The target is a glyoxalase from Lactobacillales, or possibly one domain of it.

Target sequence: MKKTEIAIFLTLNGKANEAIEFYQTLFNGDLLFKITNKEFKERMNPTIEIPKEEEAFISHSILMIGNLQLQIADNPVYPSMTFVEGTTMSFSVLTKNIGEAQTLYEDIVAYKDTVILQEPTTNEFADFYAIVKDPYGVIIQLTNEREADPSKKGNQ

Starting minibinder: NEWSKYQFALRLMSNAVRRFFRSGRYDEEVADQLLNRFAQQMRKRGFTEEEIERFVDLLIDVFEKLLELLQ

Here is the predicted structure of the unmutated complex.
Amino acid sequence: MKKTEIAIFLTLNGKANEAIEFYQTLFNGDLLFKITNKEFKERMNPTIEIPKEEEAFISHSILMIGNLQLQIADNPVYPSMTFVEGTTMSFSVLTKNIGEAQTLYEDIVAYKDTVILQEPTTNEFADFYAIVKDPYGVIIQLTNEREADPSKKGNQ
Amino acid sequence: NEWSKYQFALRLMSNAVRRFFRSGRYDEEVADQLLNRFAQQMRKRGFTEEEIERFVDLLIDVFEKLLELLQ
Repeated sequence: MKKTEIAIFLTLNGKANEAIEFYQTLFNGDLLFKITNKEFKERMNPTIEIPKEEEAFISHSILMIGNLQLQIADNPVYPSMTFVEGTTMSFSVLTKNIGEAQTLYEDIVAYKDTVILQEPTTNEFADFYAIVKDPYGVIIQLTNEREADPSKKGNQ
Repeated sequence: NEWSKYQFALRLMSNAVRRFFRSGRYDEEVADQLLNRFAQQMRKRGFTEEEIERFVDLLIDVFEKLLELLQ
């Protein structure tokens, strides 16, 4: 590999399978791989002891959203830390047109656990800008950028 | 412990998948190089050959799925 690359890893606390379906549907993602704790035990090491309530937890998954690799799992990668939802990272979603941004916003806020942090607005850089906290605790910034050239075609 | 060890191997697998996707070359030569690199990384971390074989089989399945989706 010729330069450093980044992927996103989401560590969830039992909700990974639901989150995978949510992001796959929302962003038309391609699921490359998903394995539960039970399937992992059966395939990789039958001697692993897994609490019954954690058998359906996701050991690992790989979801492609365009060129982005999104990895989602339930098992903690920080054994010395308690799971909490963070506020320091967000998805920055840039849409092709304002209609796409509106549709995404409406789809996300249809979930009752979504928190609206910024209702859709227009500002100096965007003709659609909104911020939500989705049902899995991820902050999503939805942006359709304002064209610098007045000749842009508009919503297509 | 043992769960942490397996999570590390799954992360290495995900890195190999990302490298394959980003290479833009989806041929057997690139896939073989990435599989060999993955196996070497697992050996350096003390995985047994039996463990490595199971993880390599899993990575091959994921590579095949990736190729299917790129068609």

Every structure and binding outcome here comes from computation, not from measurement.

## Trial 1: Arg11Gln, Asp57Gly, Leu58His

The starting design is the first reference. On its first helix, Arg11 lies against target Phe9 and Val77. On its third, Asp57 grazes target Arg43, and Leu58 nestles among target Phe33, Arg43 and Met44.

The set is predicted to be deleterious and is dropped. Gln11 and His58 hydrogen bond to target Gln71 and Arg43 respectively, but His58 leaves Phe33 and Gly57 has no lasting contact. A polar ring may suit the greasy site at 58 poorly.

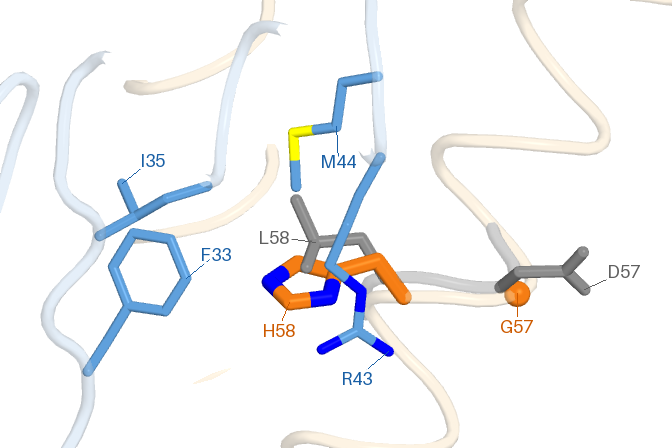
Leu58His and Asp57Gly near target Phe33, Ile35, Arg43 and Met44, with the old binder overlaid on the new pose, old side chains gray, new ones orange and target residues blue. Dashes in these pictures mark polar contacts in a single prediction; only those that persist from model to model count as bonds in the text.

## Trial 2: Arg19Met, Leu66Arg, Leu69Tyr

Binder Arg19 has no regular partner. On the third helix, Leu66 and Leu69 cover target Leu32, and Leu69 also reaches Asp30.

These replacements are predicted to be deleterious. Arg66 keeps target Leu32 and forms a salt bridge with Asp30, but Tyr69 only brushes Asp30 and Met19 stays unengaged. Thinner cover over Leu32 may outweigh the new charge pair.

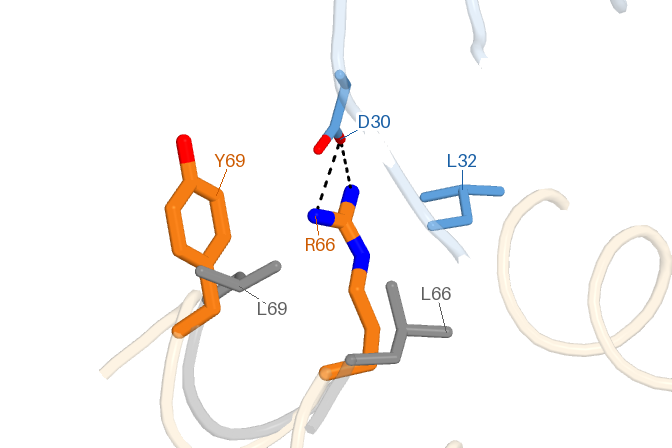
Leu69Tyr and Leu66Arg beside target Asp30 and Leu32, with the old binder overlaid on the new pose.

## Trial 3: Arg11Gln, Phe21Tyr, Phe55Trp

Binder Arg11 meets target Phe9 and Val77, Phe21 meets target Met64 and Asn67, and Phe55 meets target Phe40 and Met44.

The prediction is neutral, so the reference stands. Gln11 and Tyr21 hydrogen bond to target Gln71 and Asp30 respectively, and Trp55 keeps the old partners. Contacts lost by binder Trp3 and Tyr6 may offset these gains.

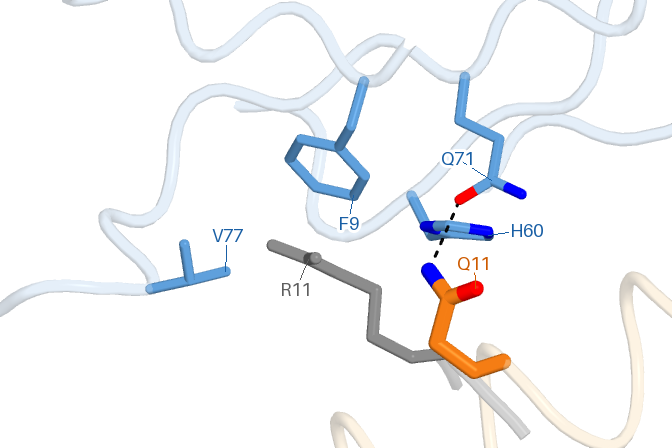
Arg11Gln with target Phe9, His60, Gln71 and Val77.

## Trial 4: Arg11Met, Ser14Val, Leu58Ala

Binder Ser14, in the first helix, hydrogen bonds to target His60 and touches Gln71. Arg11 rests on target Phe9 and Val77, and Leu58 on target Phe33, Arg43 and Met44.

This combination is predicted to be strongly deleterious. No reliable bound arrangement emerges, so contacts cannot explain it, though valine lacks serine's hydroxyl and alanine offers little hydrophobic surface.

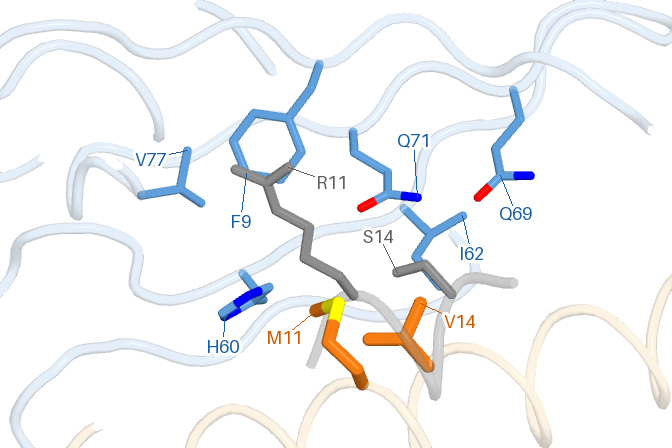
Arg11Met and Ser14Val with target Phe9, His60, Ile62 and Gln71.

## Trial 5: Arg18Gln

Arg18, on the binder's first helix, leans against target Ala7.

The replacement is predicted to be beneficial, and Gln18 enters the reference. It hydrogen bonds to target Glu5 and lies along Gln69, while binder Arg22 gains a hydrogen bond to the backbone of target Asn67. The shorter amide probably fits this polar patch more comfortably.

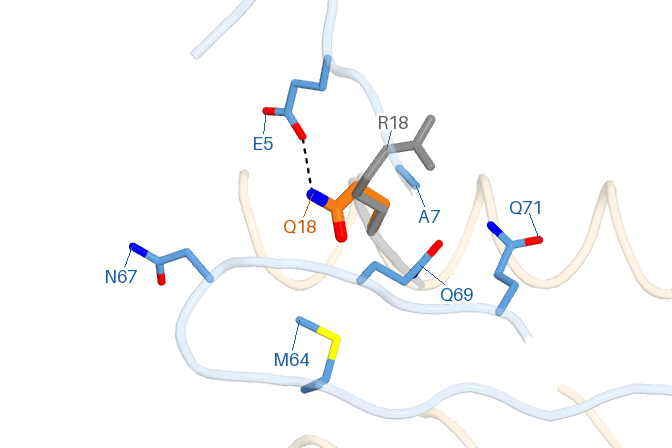
Arg18Gln with target Glu5, Ala7, Asn67 and Gln69.

## Trial 6: Asp57Trp

Binder Asp57 makes only glancing contact with target Arg43.

Tryptophan is predicted to be neutral and is not kept. It too merely skims Arg43, suggesting that this position is too peripheral for bulk to matter.

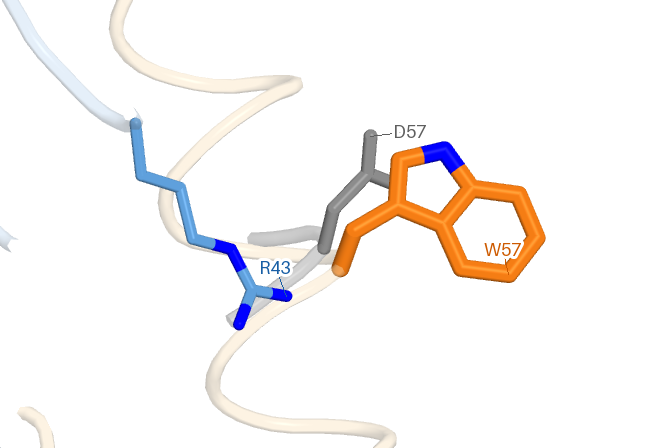
Asp57Trp beside target Arg43.

## Trial 7: Ser14Tyr, Asp61Ser, Lys65Leu

Binder Ser14 hydrogen bonds to target His60, and Asp61 forms a salt bridge with target Arg43. Lys65 lies across target Leu32.

The predicted effect is strongly deleterious. Leu65 keeps Leu32, and Tyr14 spreads over target Phe9, Ile62 and their neighbors, bonding to the Ser61 backbone. However, the His60 hydrogen bond, the salt bridge and binder Gln18's bond to target Glu5 all disappear. Broader contact apparently cannot replace these polar links.

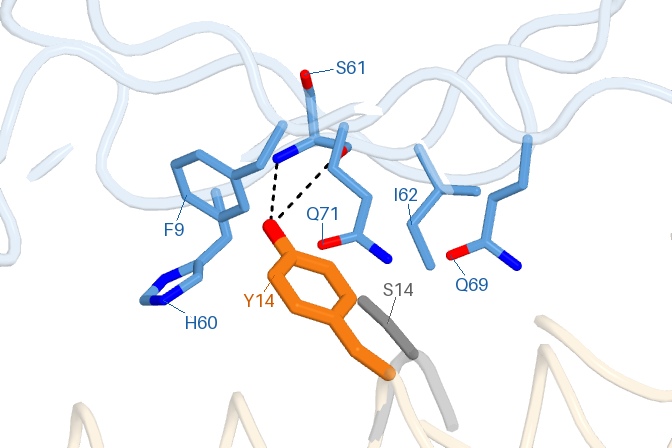
Ser14Tyr with target Phe9, His60, Ser61 and Ile62.

## Trial 8: Leu10Phe, Val62Thr

On the binder's first helix, Leu10 sits among target Phe33, Phe40, Ser59 and His60. On the third, Val62 touches target Phe33.

Together they are predicted to be neutral, and the reference is unchanged. Phe10 adds target Ile35, but Thr62 moves from Phe33 to Leu32 and binder Leu58 loses target Arg43. Gains and losses may cancel.

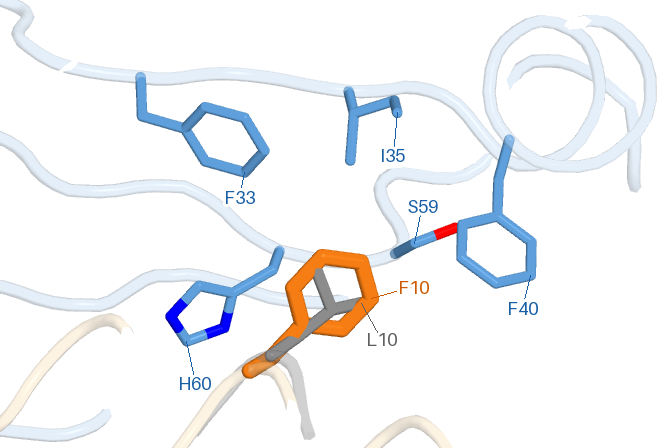
Leu10Phe among target Phe33, Ile35, Phe40, Ser59 and His60.

## Trial 9: Tyr6Phe, Gln7Ile, Leu58Phe

Binder Tyr6 touches target Phe40 and Ile48 and hydrogen bonds to Asn45. Gln7 bonds to the backbone of target Asn75, and Leu58 meets target Phe33, Arg43 and Met44.

The trio is predicted to be deleterious. Phe6 and Ile7 cannot make those hydrogen bonds. Phe58 adds target Ile35, but binder Leu10 loses target Phe33, so lost bonds and crowding are both plausible causes.

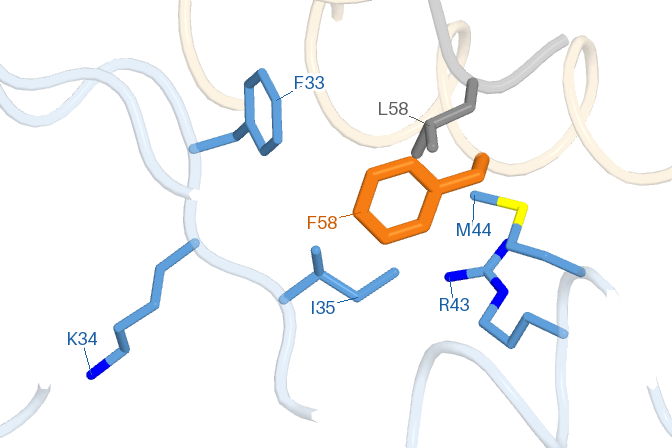
Leu58Phe with target Phe33, Ile35, Arg43 and Met44.

## Trial 10: Arg22Tyr

On the binder's first helix, Arg22 forms a salt bridge with target Glu5 and a hydrogen bond to the Asn67 backbone.

Tyrosine here is predicted to be deleterious. It retains the backbone bond and still touches Glu5, but the salt bridge goes, as does binder Gln18's bond to Glu5. The positive charge probably matters.

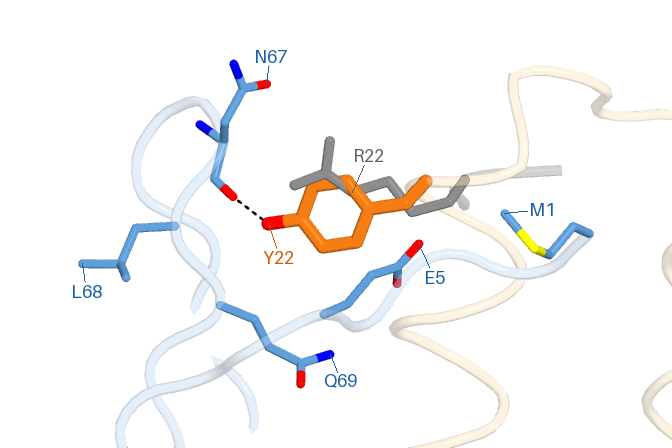
Arg22Tyr with target Glu5, Asn67 and Gln69.

## Trial 11: Arg22Ile, Leu58Lys, Lys65Glu

Binder Arg22 pairs with target Glu5, Leu58 adjoins target Phe33, Arg43 and Met44, and Lys65 covers target Leu32.

The result is predicted to be deleterious. Ile22 scarcely reaches Glu5 and Glu65 disengages. Lys58 finds a salt bridge with target Glu39, but leaves Phe33 and brings positive charge close to Arg43. Any of these could contribute.

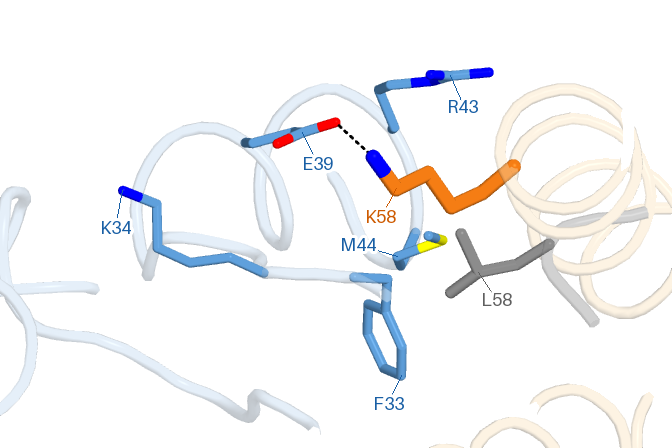
Leu58Lys with target Phe33, Glu39, Arg43 and Met44.

## Trial 12: Ser14Gln

Binder Ser14 hydrogen bonds to target His60 and, through its backbone, to target Gln69.

On its own, this replacement is predicted to be deleterious. Gln14 touches target His60 and Gln71 but makes neither bond. Polarity alone seems insufficient, since the site appears to need serine's short reach.

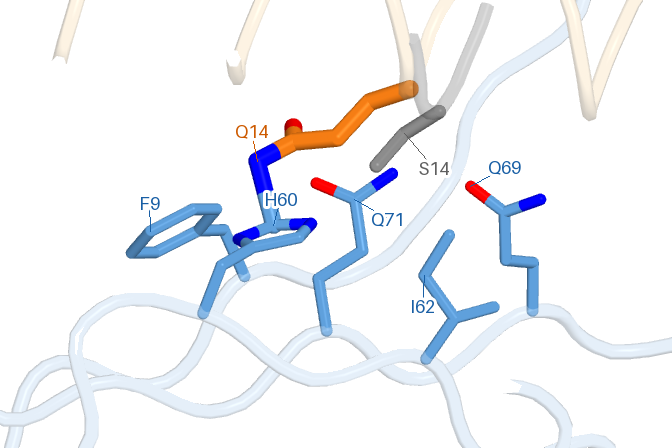
Ser14Gln with target His60, Gln69 and Gln71.

## Trial 13: Leu58Phe

Binder Leu58, bordered by target Phe33, Arg43 and Met44, now changes alone.

Phenylalanine is predicted to be deleterious. It keeps those partners and adds Ile35, yet binder Tyr6, Leu10 and Phe21 lose target Ile48, Phe33 and Asn67 respectively. The larger ring probably nudges the first helix out of its preferred seat.

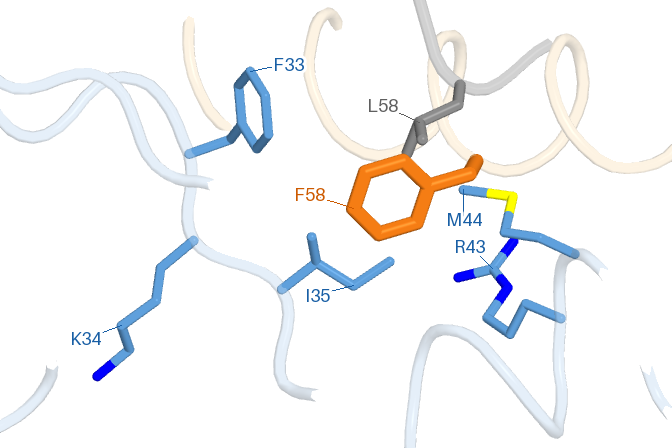
Leu58Phe among target Phe33, Ile35, Arg43 and Met44.

## Trial 14: Tyr6Ile, Lys65Glu, Leu69Val

Binder Tyr6 bonds to target Asn45 and touches Phe40 and Ile48. Lys65 and Leu69 both meet target Leu32, with Leu69 also reaching Asp30.

The changes are predicted to be deleterious. Ile6 keeps only target Phe40, while Glu65 and Val69 have no lasting partners. The shorter side chains seem to loosen both ends of the interface.

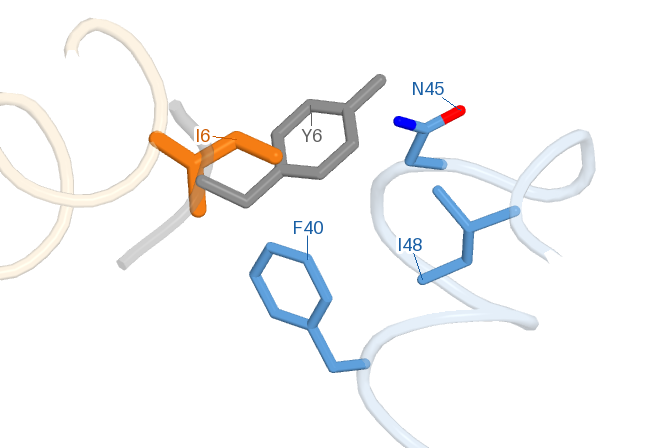
Tyr6Ile with target Phe40, Asn45 and Ile48.

## Trial 15: Leu58Tyr

Binder Leu58 again starts between target Phe33, Arg43 and Met44.

The prediction for tyrosine is deleterious. Tyr58 trades Phe33 for Ile35, and binder Tyr6, Leu10 and Arg11 each lose contact with part of their target sites. As with phenylalanine, the ring appears too bulky.

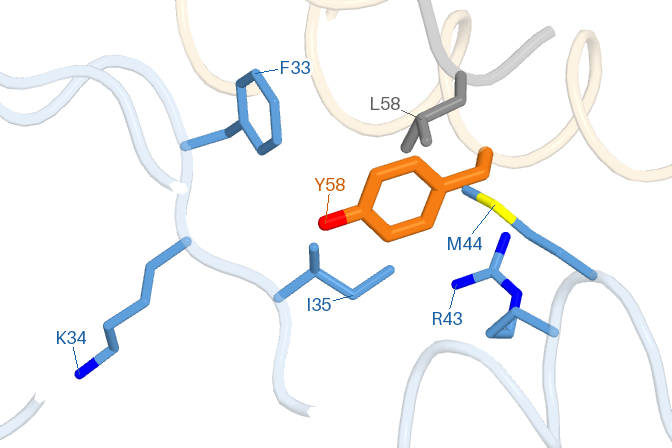
Leu58Tyr with target Phe33, Ile35, Arg43 and Met44.

## Trial 16: Gln18Met, Leu58Thr

Binder Gln18 bonds to target Glu5 and touches Gln69, while Leu58 contacts target Phe33, Arg43 and Met44.

This pair is predicted to be strongly deleterious, and the binder shifts on the target. Met18 touches target Met64 and Gln69 without the Glu5 bond, and Thr58 no longer reaches Phe33. Weakening both helices' footholds may explain the movement.

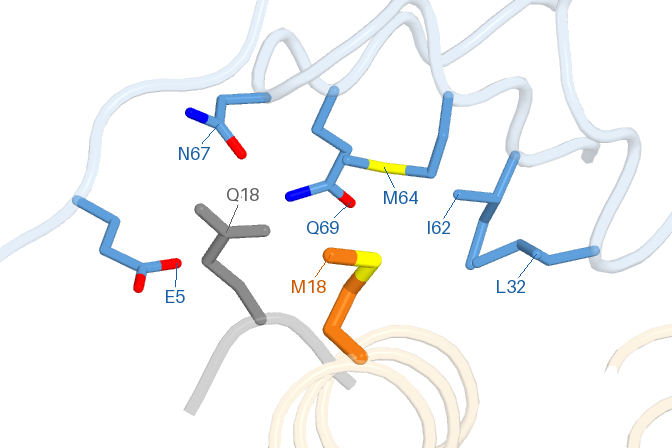
Gln18Met with target Glu5, Met64 and Gln69.

## Trial 17: Met13Phe, Ser14Val, Leu58Tyr

Binder Met13 and Leu58 both touch target Phe33, and Ser14 bonds to target His60.

The combination is predicted to be deleterious, again with a shifted pose. Phe13 keeps Phe33, Val14 touches His60 without a hydrogen bond, and Tyr58 leaves target Phe33 and Met44. Leu58Tyr is already unfavorable alone, so the effect of Phe13 remains unknown.

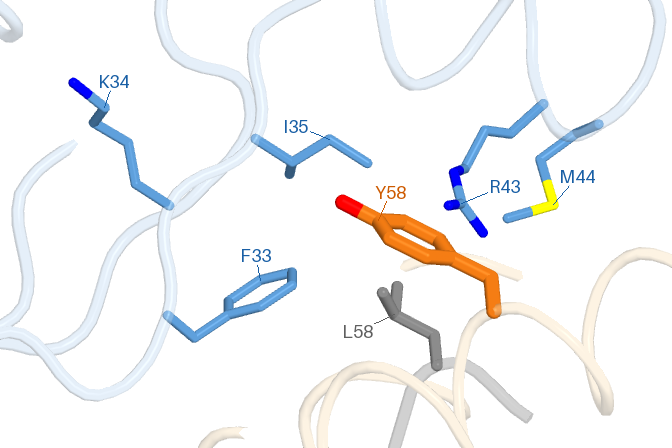
Leu58Tyr beside target Phe33, Ile35, Arg43 and Met44.

## Trial 18: Leu10Phe, Arg11Gln

Binder Leu10 is surrounded by target Phe33, Phe40, Ser59 and His60. In the current reference, Arg11 lies against target Phe9 and His60.

The pair is predicted to be beneficial, and both join the reference. Phe10 extends to target Ile35, and Gln11 hydrogen bonds to target Gln71. Fuller packing beside a polar link is a plausible explanation, but neither replacement is tested alone, and each appears earlier in a neutral combination.

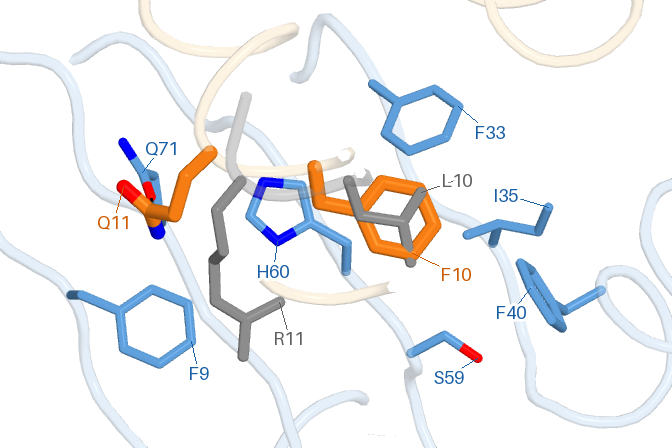
Leu10Phe and Arg11Gln with target Phe33, Ile35, Phe40, His60 and Gln71.

## Trial 19: Phe55Trp, Val62Thr, Leu69Arg

Along the binder's third helix, Phe55 meets target Phe40 and Met44, Val62 meets target Phe33, and Leu69 meets target Asp30 and Leu32.

All together they are predicted to be beneficial and are carried forward. Trp55 and Thr62 keep the same partners, while Arg69 hydrogen bonds to the backbone of target Leu31. Binder Val17 gains target Leu32 and Ile62. The new bond may secure the helix end, though the credit cannot be divided.

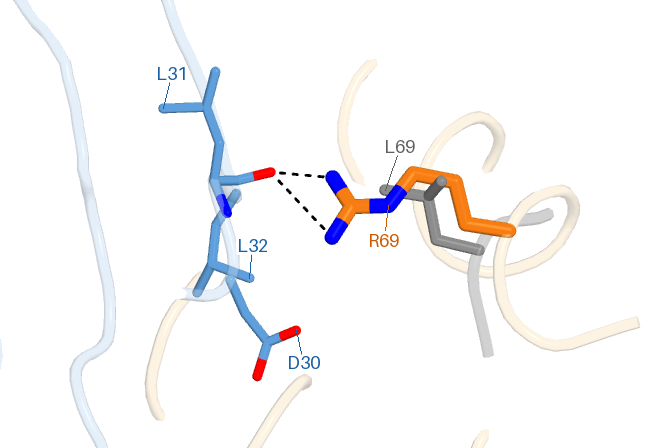
Leu69Arg with target Asp30, Leu31 and Leu32, with the old binder overlaid on the new pose.

## What the predictions favor

The best design carries Leu10Phe, Arg11Gln, Arg18Gln, Phe55Trp, Val62Thr and Leu69Arg. It is predicted to bind far better than the start, with a confidently modelled interface.

Final sequence: NEWSKYQFAFQLMSNAVQRFFRSGRYDEEVADQLLNRFAQQMRKRGFTEEEIERWVDLLIDTFEKLLERLQ

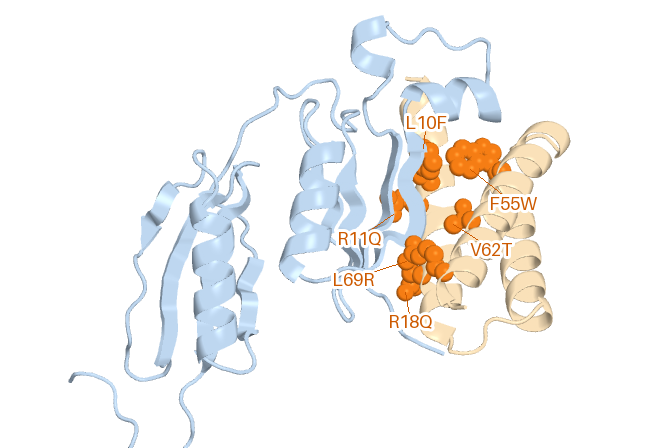
The final complex, with the target pale blue, the binder pale orange and side chains that differ from the start as orange spheres.

The predictions favor close hydrophobic packing over target Phe33, Ile35, Phe40 and Met44. The best design has aromatic rings at binder positions 10 and 55, but position 58 prefers leucine: every design with something larger, smaller or charged there fares worse. Binder Val17, Phe21 and Leu66 cover target Leu32.

Around this core, the predictions favor polar side chains of the right length. Binder Ser14 bonds to target His60, Arg22 pairs with target Glu5, and Gln18 lies along target Gln69, although its earlier Glu5 bond is absent from the final model. Support is less direct, coming only from combined replacements, for binder Tyr6, Gln11, Asp61 and Arg69, which engage target Asn45, Gln71, Arg43 and the Leu31 backbone respectively.

The changes to avoid, on these predictions, are enlarging binder Ser14, removing the charge at 22, and adding bulk at 58 that gains a local contact while disturbing the other helix.